The target was a bacterial ribonuclease P protein component, with the sequence: METIKSSQEISDLFSRGRRLNTPYLTFIVVPQKQHGLHGRVAFIAGKKLGNAVWRNTAKRRMRALCRELEGPWQSYDVIFLAKSGIMESSYSKVLTACDKTLKRAEIR

The starting binder was a 122-residue nanobody (VHH), with the sequence: EVQLVESGGGLVQPGGSLRLSCAASGFTFSSLDMSWVRQAPGKGLEWIGEIKTSGRTPYNPSLKSLVTISRDNSKNTLYLQMNSLRAEDTATYYCTAIVYSGIAEGDFDEYWGQGTTVTVSS

This is the structural model for those sequences.
């Protein structure tokens, strides 16, 4: 899984990306500027959502979602930004909502 | 632990100016991009702008003429200078940073301050 590793890149993508909302997380999507590069992902949890255990659990769930949804997606950098609801619903509900959202936006 | 604390909010008359500060600790201040965001009462979050480690300051185009972001690395402090303030600039102002979590590659945490309130009123 190719990941975005630089905080500076994350900050840039975070500010200019297109938001795709679900009740459980927000996707922040930026088209790749260079053709031929595979897509990249990153996973963000806000400090206000919970302690380190909560945030790491949320990010682990988002990694599992990414794998099952066959991400990263060519031509896109995608940030998974957790919302509080990600820990309050079943994995299958979250997966269904994410799949729908990404298909509607033609990312997968 | 990363901490961000905003200050400098208060009551200001229309047309006035105000400088907000964000005191930062728990990370190497000069190594991260930092941002300002605001939320007017009953409204959603609005991005104001950021300061890059290079010193570049991209702004929300609708606010560009009103704001200047700067930082003083010797004081670990981010600033937001606001001029020609209007009633619609009444909001709670937050500074934010996104920091690598230190656990898995690609995992980040978003830090926010508690906010400082600016009221623009006659």
């Amino acid at each position: 899984m190719e990941t975005i590793k630089s905080s500076q890149e994350i900050s840039d993508l975070f500010s200019r990306g297109r938001r795709l909302n679900t009740p459980y997380l927000t996707f922040i999507v930026v088209p790749q500027k260079q053709h031929g590069l595979h897509g990249r992902v990153a996973f963000i949890a806000g400090k206000k959502l919970g302690n380190a255990v909560w945030r790491n659990t949320a990010k682990r769930r988002m990694r599992a979602l990414c794998r099952e949804l066959e991400g990263p997606w060519q031509s896109y950098d995608v940030i998974f930004l957790a919302k509080s609801g990600i820990m309050e619903s079943s994995y299958s509900k979250v997966l269904t909502a994410c799949d729908k959202t990404l298909k509607r936006a033609e990312i997968r | 632990e990363v901490q961000l604390v905003e200050s400098g909010g208060g009551l200001v008359q229309p047309g006035g100016s105000l400088r907000l500060s964000c005191a930062a600790s728990g990370f190497t201040f000069s190594s991260l991009d930092m941002s300002w965001v605001r939320q007017a009462p009953g409204k959603g979050l609005e991005w104001i702008g950021e300061i890059k480690t290079s010193g570049r300051t991209p702004y929300n185009p609708s606010l560009k003429s009103l704001v200047t972001i700067s930082r003083d690395n010797s004081k670990n402090t981010l600033y937001l200078q606001m001029n020609s303030l209007r009633a619609e600039d009444t909001a709670t102002y937050y500074c934010t940073a996104i920091v690598y979590s230190g656990i898995a590659e690609g995992d980040f945490d978003e830090y926010w301050g508690q906010g400082t309130t600016v009221t623009v009123s006659s």

Residues were numbered sequentially along each chain, without an antibody scheme. The site comprised the target's N-terminal loop and helix (Ile4 to Ser15), a strand (Ala42 to Gly46) and a basic patch formed by Lys47, Arg55, Lys59 and Arg63. The binder's CDR3 paired with the strand through backbone hydrogen bonds and reached the basic patch, while CDR1 and CDR2 met the helix. All structures and binding outcomes were predictions, with no affinity measurements behind them.

Trial 1, F108L+Y111Q, was predicted to be damaging relative to the starting design, which served as the current lead. In CDR3, Phe108 had packed against target Ile4 to Ser7, Ile10 and Ala42, and Tyr111 against target Lys47. The variant could not be placed reliably. Leucine may have filled less space than the ring, but the mutations' effects were not separated.

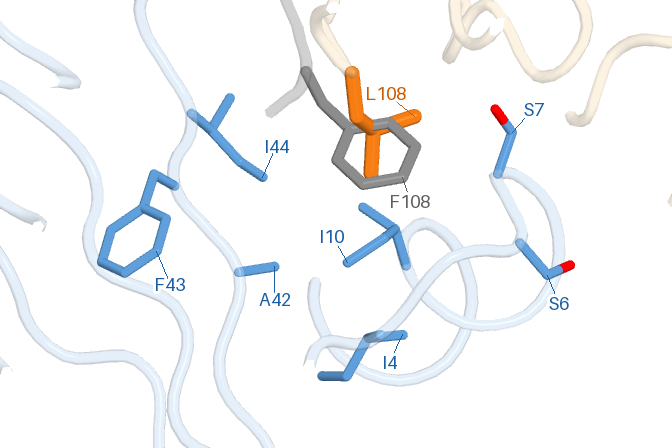
F108L overlaid on the earlier pose, with the old side chain gray, the new one orange and target residues, including Ile4, Ile10 and Ala42, blue. Here and below, any dashes link polar atoms that lie close in one sampled model; only those that persist from model to model count as bonds in the text.

In trial 2, D109E was expected to hurt binding. Asp109 of CDR3 had formed salt bridges with target Arg55 and Lys59, and no dependable pose emerged with glutamate. Because the charge was conserved, the result suggested that side-chain length mattered.

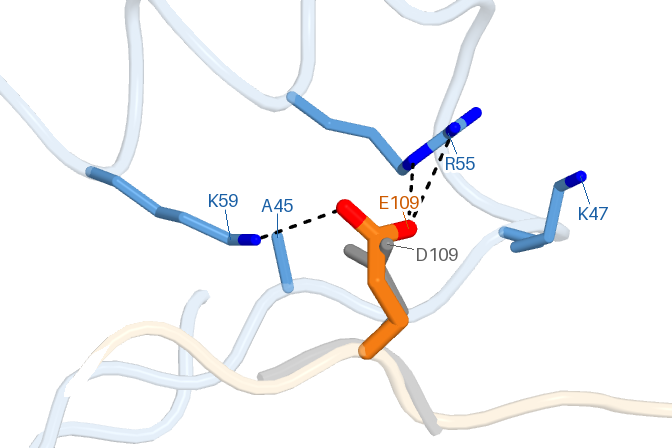
D109E with target Ala45, Lys47, Arg55 and Lys59.

V99A+G106K, in trial 3, was predicted to be damaging. Within CDR3, Val99 had only grazed target Ser7, whereas Gly106 had made a backbone hydrogen bond with target Phe43. Lysine might have crowded the strand or been repelled by the basic patch, although the uncertain pose and the accompanying mutation left the cause open.

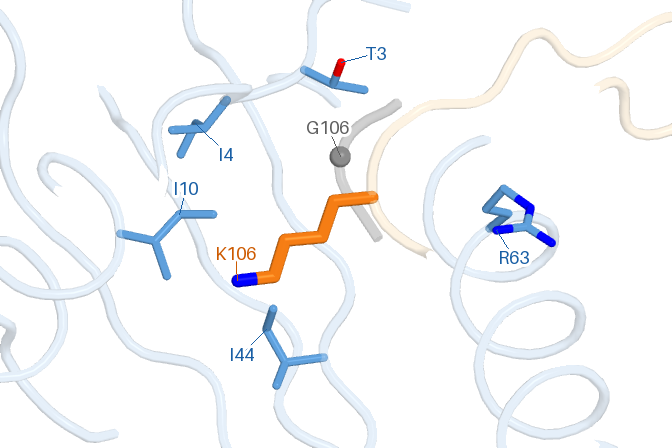
G106K with target Thr3, Ile4, Ile10, Ile44 and Arg63.

Trial 4 introduced D33G, which was predicted to be tolerated, leaving binding about unchanged. Asp33 of CDR1 had packed against target Gln8 and Ser11, while glycine merely brushed Ser11. A like-charge approach between binder Glu50 and target Asp12 also disappeared, perhaps offsetting the lost packing. The mutation was not carried forward.

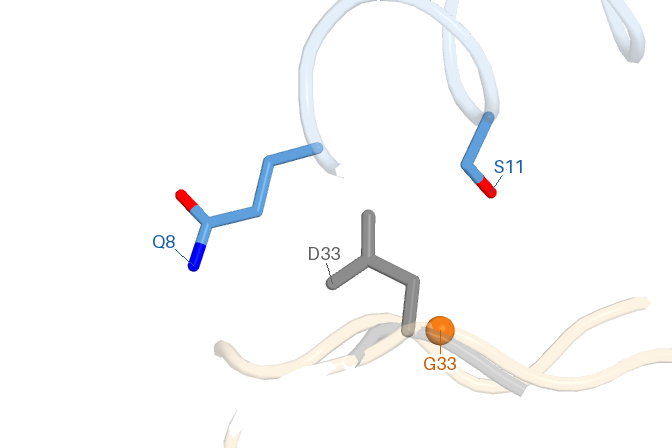
D33G with target Gln8 and Ser11.

D107G was expected to hurt in trial 5. Asp107 of CDR3 had rested against target Lys59 and formed a salt bridge with Arg63. The variant's placement was uncertain, plausibly because glycine removed that charge pairing and made the loop more flexible.

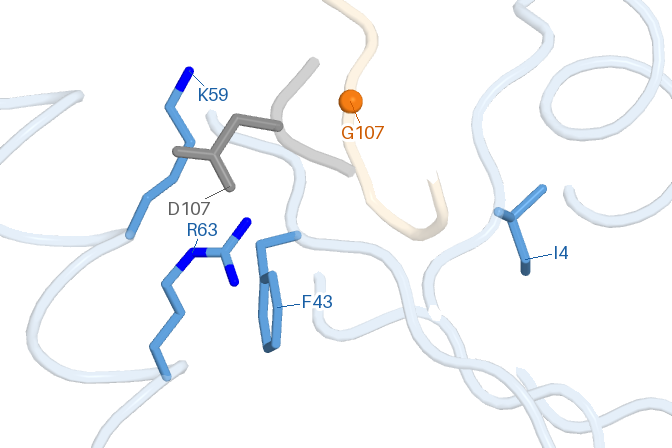
D107G overlaid on the earlier pose, with target Phe43, Lys59 and Arg63.

Trial 6 combined E105G+D109E and was predicted to be damaging. Glu105 of CDR3 had packed against target Lys5 and made a backbone hydrogen bond to Arg63, while binder Asp109 had paired with target Arg55 and Lys59. No reliable complex was obtained. Since D109E had been unfavorable alone, this trial did not establish the role of Glu105.

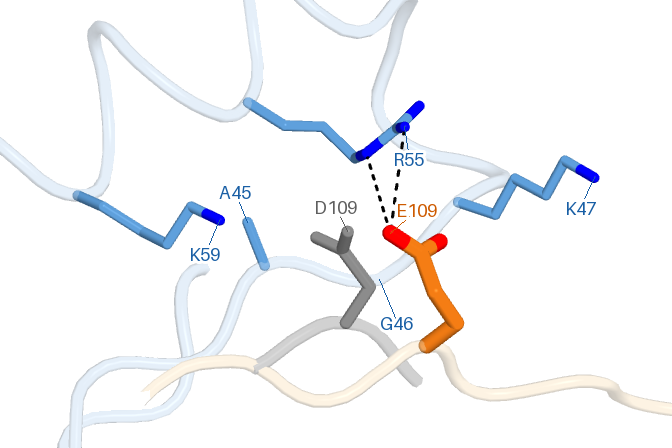
D109E with target Ala45, Gly46, Lys47, Arg55 and Lys59.

In trial 7, S101K was expected to hurt. Ser101 of CDR3 had made only glancing contact with target Lys59, and the variant had no well-defined pose. A long, positively charged side chain beside a target lysine made repulsion or crowding a likelier explanation than the loss of the serine contact.

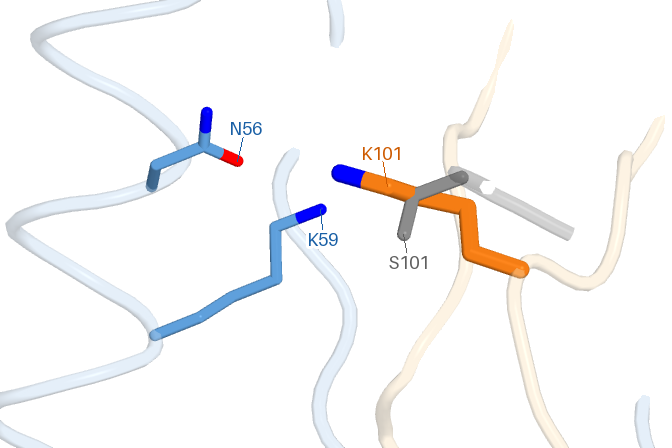
S101K overlaid on the earlier pose, with target Asn56 and Lys59.

Trial 8, L32Y, was predicted to be advantageous, and the variant became the current lead. Leu32 of CDR1 had scarcely reached target Ser7, whereas the larger tyrosine packed against it. Binder Ser31 gained a backbone hydrogen bond to Ser7, and binder Asp33 a hydrogen bond to target Ser11. In exchange, the binder lost the packing of Asp33 on target Gln8 and of Phe108 on target Lys5, along with the backbone hydrogen bond from its Tyr100 to Ser7. The ring appeared to seat CDR1 more favorably against the helix.

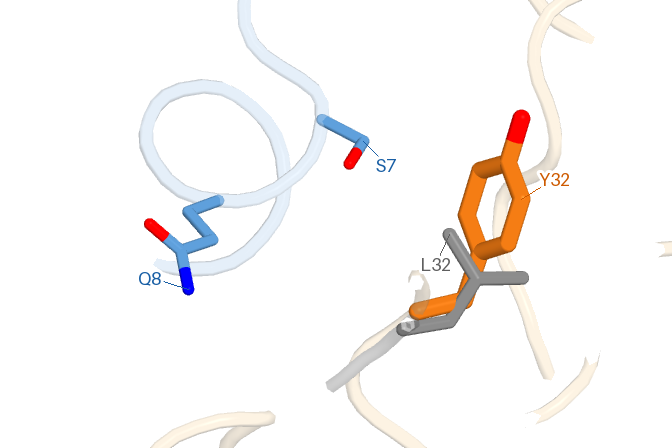
L32Y with target Ser7 and Gln8.

Y111E, added in trial 9, was expected to help and was carried forward with L32Y. Tyr111 of CDR3 had simply lain against target Lys47; glutamate kept that packing and added a salt bridge. In the binder's framework, Val2 gained a backbone hydrogen bond to Lys47, and Trp112 came to rest on target Lys48. Giving the lysine a complementary charge probably secured this edge of the interface.

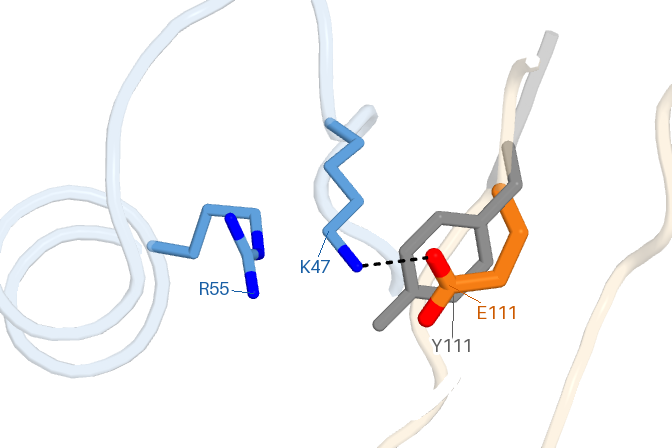
Y111E with target Lys47 and Arg55.

In trial 10, D109G was predicted to be severely damaging relative to the new lead. Glycine removed the side chain that had packed against target Arg55 and formed salt bridges with Arg55 and Lys59, and the binder could no longer be positioned with confidence. Lost charge pairing and a looser CDR3 backbone could each have contributed.

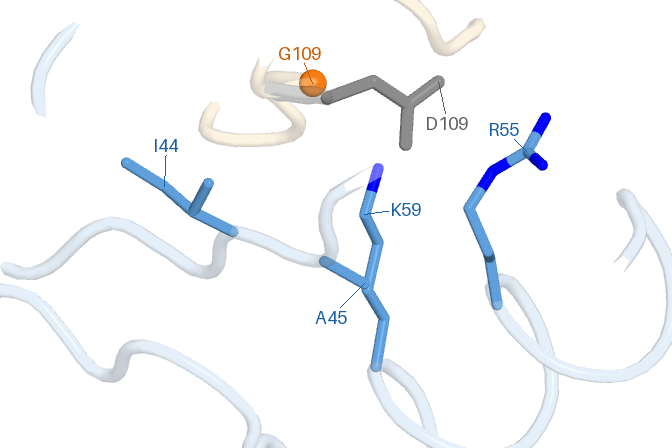
D109G with target Ile44, Ala45, Arg55 and Lys59.

Trial 11, S31T+E110H, was predicted to be advantageous, and both mutations entered the current lead. Thr31 of CDR1, like the serine it replaced, only skimmed target Ser7 and Gln8. His110 of CDR3 kept the backbone hydrogen bonds with target Ala45 and Lys47 and packed against Phe14, a contact Glu110 had made in the starting design but not in the preceding lead. Target Asp12 lost both its like-charge approach to binder Asp33 and its salt bridge with binder Lys52. An imidazole ring may have suited Phe14 better than a carboxylate, but neither mutation was tested alone.

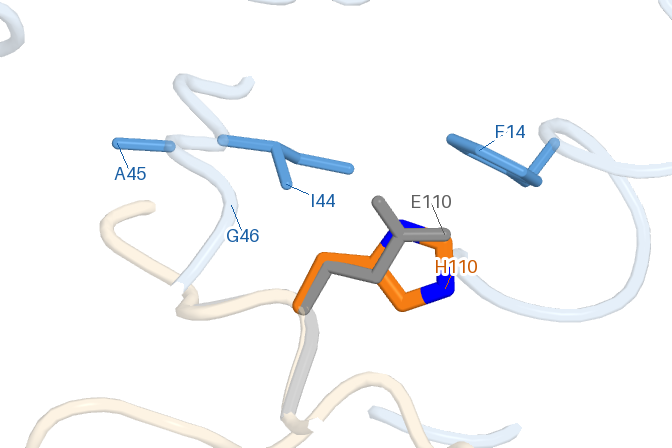
E110H with target Phe14, Ile44, Ala45 and Gly46.

I98F+D109T was expected to hurt in trial 12. In CDR3, Phe98 kept the isoleucine's hydrophobic contacts with target Ile10, Phe14 and Ile44 and also reached Ser11. Binder Thr109 packed against target Lys47 and Arg55 but formed no salt bridges. Binder Asp33 and Glu50 lost their hydrogen bonds to Ser11, and Phe108 exchanged target Ala42 for Ser6. The missing charge, the bulkier ring or both may have been responsible.

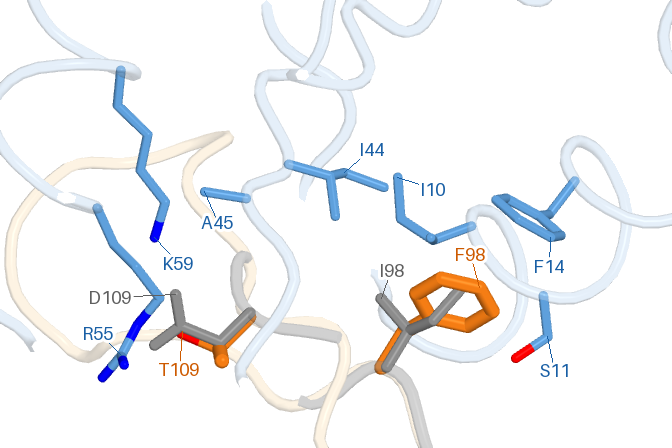
I98F+D109T with target Ile10, Ser11, Phe14, Ile44, Arg55 and Lys59.

Trial 13 introduced E50Q+D109F, which was predicted to be highly damaging. Glu50 of CDR2 had hydrogen-bonded to target Ser11, and the variant gave no trustworthy pose. Glutamine could in principle have kept such a bond, whereas phenylalanine could not replace the salt bridges of Asp109. This pointed toward position 109 without isolating it.

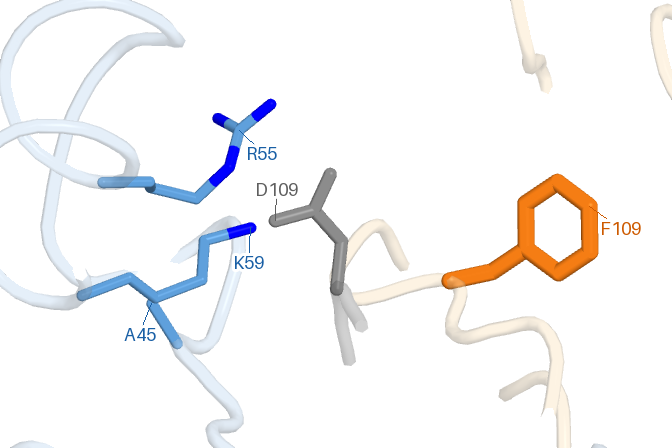
D109F overlaid on the earlier pose, with target Ala45, Arg55 and Lys59.

In trial 14, D109E was applied to the current lead and was again expected to hurt. Here binder Glu109 retained the packing on target Arg55 and the salt bridges with Arg55 and Lys59, so the contacts did not explain the result. The longer side chain may have made them with poorer geometry.

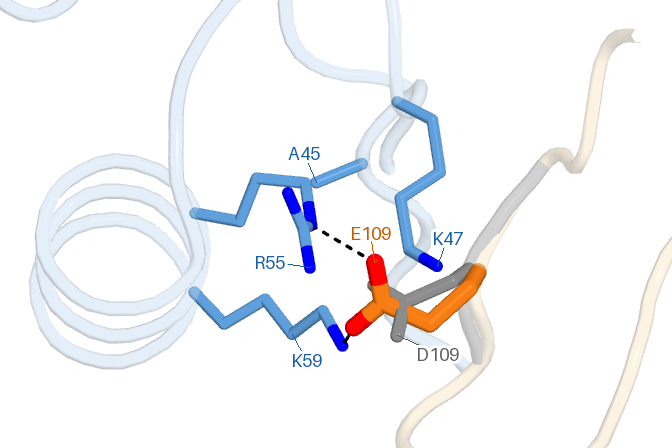
D109E with target Ala45, Lys47, Arg55 and Lys59.

K52Y+D109E, in trial 15, was expected to hurt greatly. Lys52 of CDR2 had lightly touched target Ser11 and Asp12, while tyrosine made no consistent contact. Binder Glu109 kept its salt bridges and also packed against target Lys47, which lost its hydrogen bond with binder Val2; binder Phe108 gained contact with target Ser6. The penalty exceeded that of D109E alone, suggesting a cost from K52Y, although these modest changes did not account for its size.

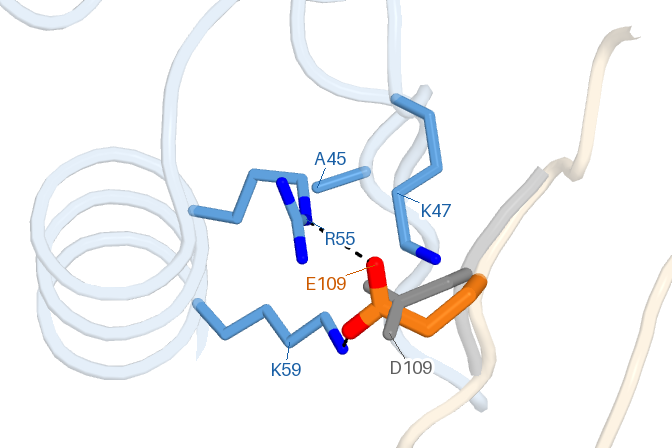
D109E beside target Ala45, Lys47, Arg55 and Lys59.

Trial 16, D109T alone, was predicted to be damaging. Threonine still packed against target Arg55 but could not form the salt bridges. Target Asp12 regained its salt bridge with binder Lys52 and its unfavorable proximity to binder Asp33. A side chain of similar size thus seemed insufficient at position 109 without the charge.

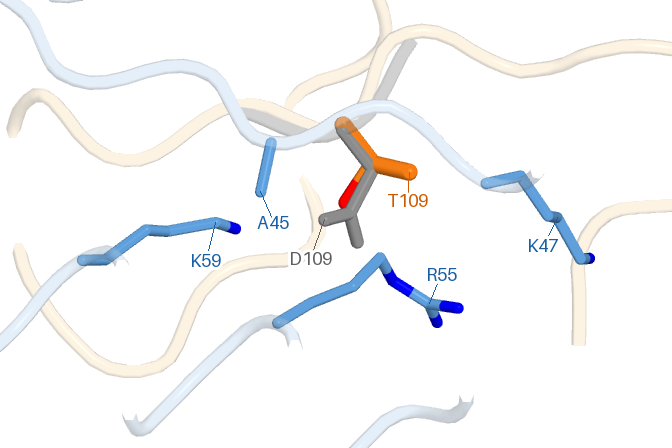
D109T with target Ala45, Lys47, Arg55 and Lys59.

In trial 17, G106D was predicted to be severely damaging. Binder Gly106 had paired with the backbone of target Phe43, and the aspartate variant could not be placed convincingly. Together with the lysine-containing variant of trial 3, this suggested a need for glycine's small size or backbone freedom, rather than for either charge.

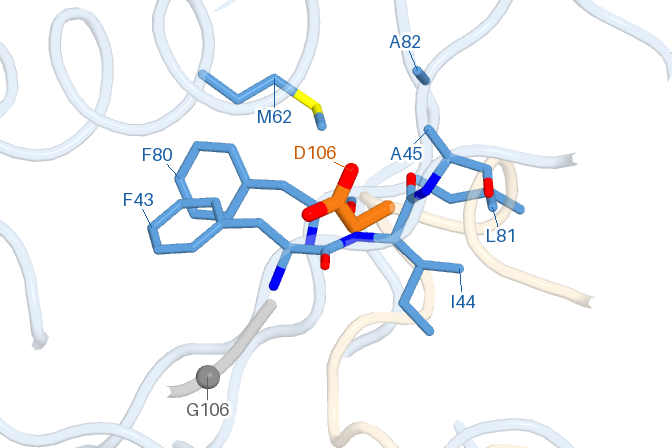
G106D overlaid on the earlier pose, with target Phe43, Ile44, Met62 and Phe80.

E105G alone, in trial 18, was expected to hurt substantially. Binder Glu105 had contacted target Lys5 and Arg63, and the variant's binding mode was unresolved. Because the hydrogen bond to Arg63 involved the backbone, lost packing, reduced negative charge or added loop flexibility were the more plausible causes.

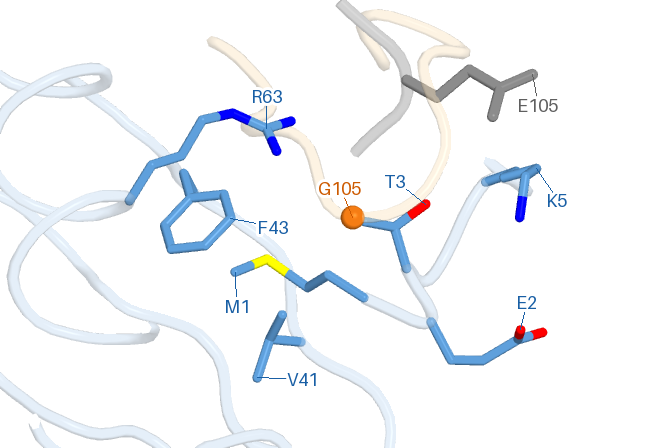
E105G overlaid on the earlier pose, with target Thr3, Lys5, Phe43 and Arg63.

Trial 19, K52Q+E111W, was predicted to be damaging. Binder Gln52 lacked the lysine's faint contacts with target Ser11 and Asp12. Binder Trp111 still packed against target Lys47, but the salt bridge was lost, as was the hydrogen bond from binder Val2. This mirrored trial 9 and was consistent with a preference for an acid at position 111, although K52Q may have contributed.

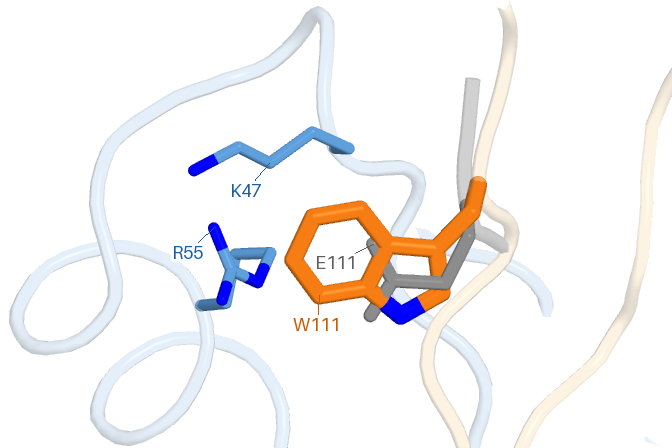
E111W with target Lys47 and Arg55.

The best design overall, from trial 11, carried S31T+L32Y+E110H+Y111E. It had a confidently modelled interface and was predicted to bind far better than the starting design. Its sequence was: EVQLVESGGGLVQPGGSLRLSCAASGFTFSTYDMSWVRQAPGKGLEWIGEIKTSGRTPYNPSLKSLVTISRDNSKNTLYLQMNSLRAEDTATYYCTAIVYSGIAEGDFDHEWGQGTTVTVSS

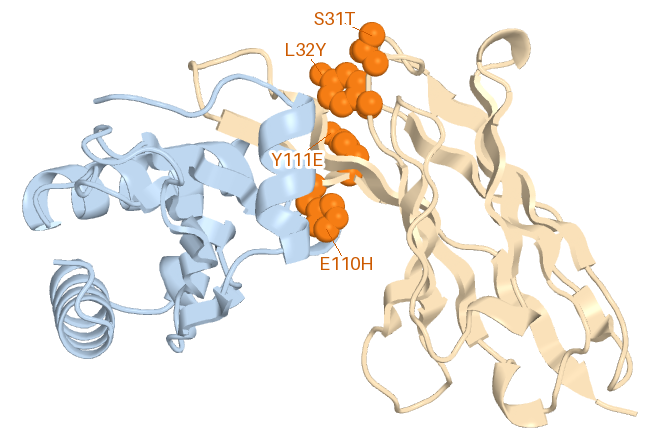
The final complex, with the target pale blue, the binder pale orange and the side chains that differ from the start as orange spheres.

Overall, the predictions favored a binder whose CDR3 paired with the target strand through the backbones of residues 106, 108 and 110 and presented acids to the basic patch: Asp107 for target Arg63, Asp109 for Arg55 and Lys59, and Glu111 for Lys47. They also favored keeping binder Glu105 and Gly106, with hydrophobic Ile98 and aromatic Phe108 around target Ile10, although the latter two were changed only in combinations. Along the target helix, the preferred design placed Tyr32 against Ser7 and His110, introduced together with Thr31, against Phe14. Binder Asp33 and Glu50 hydrogen-bonded to target Ser11, though Asp33 had appeared dispensable in the starting design. The predictions disfavored lysine at binder position 101, charged side chains at 106, glycine at 105 or 107, aromatic residues in place of Glu111, and every replacement tried for Asp109, even glutamate.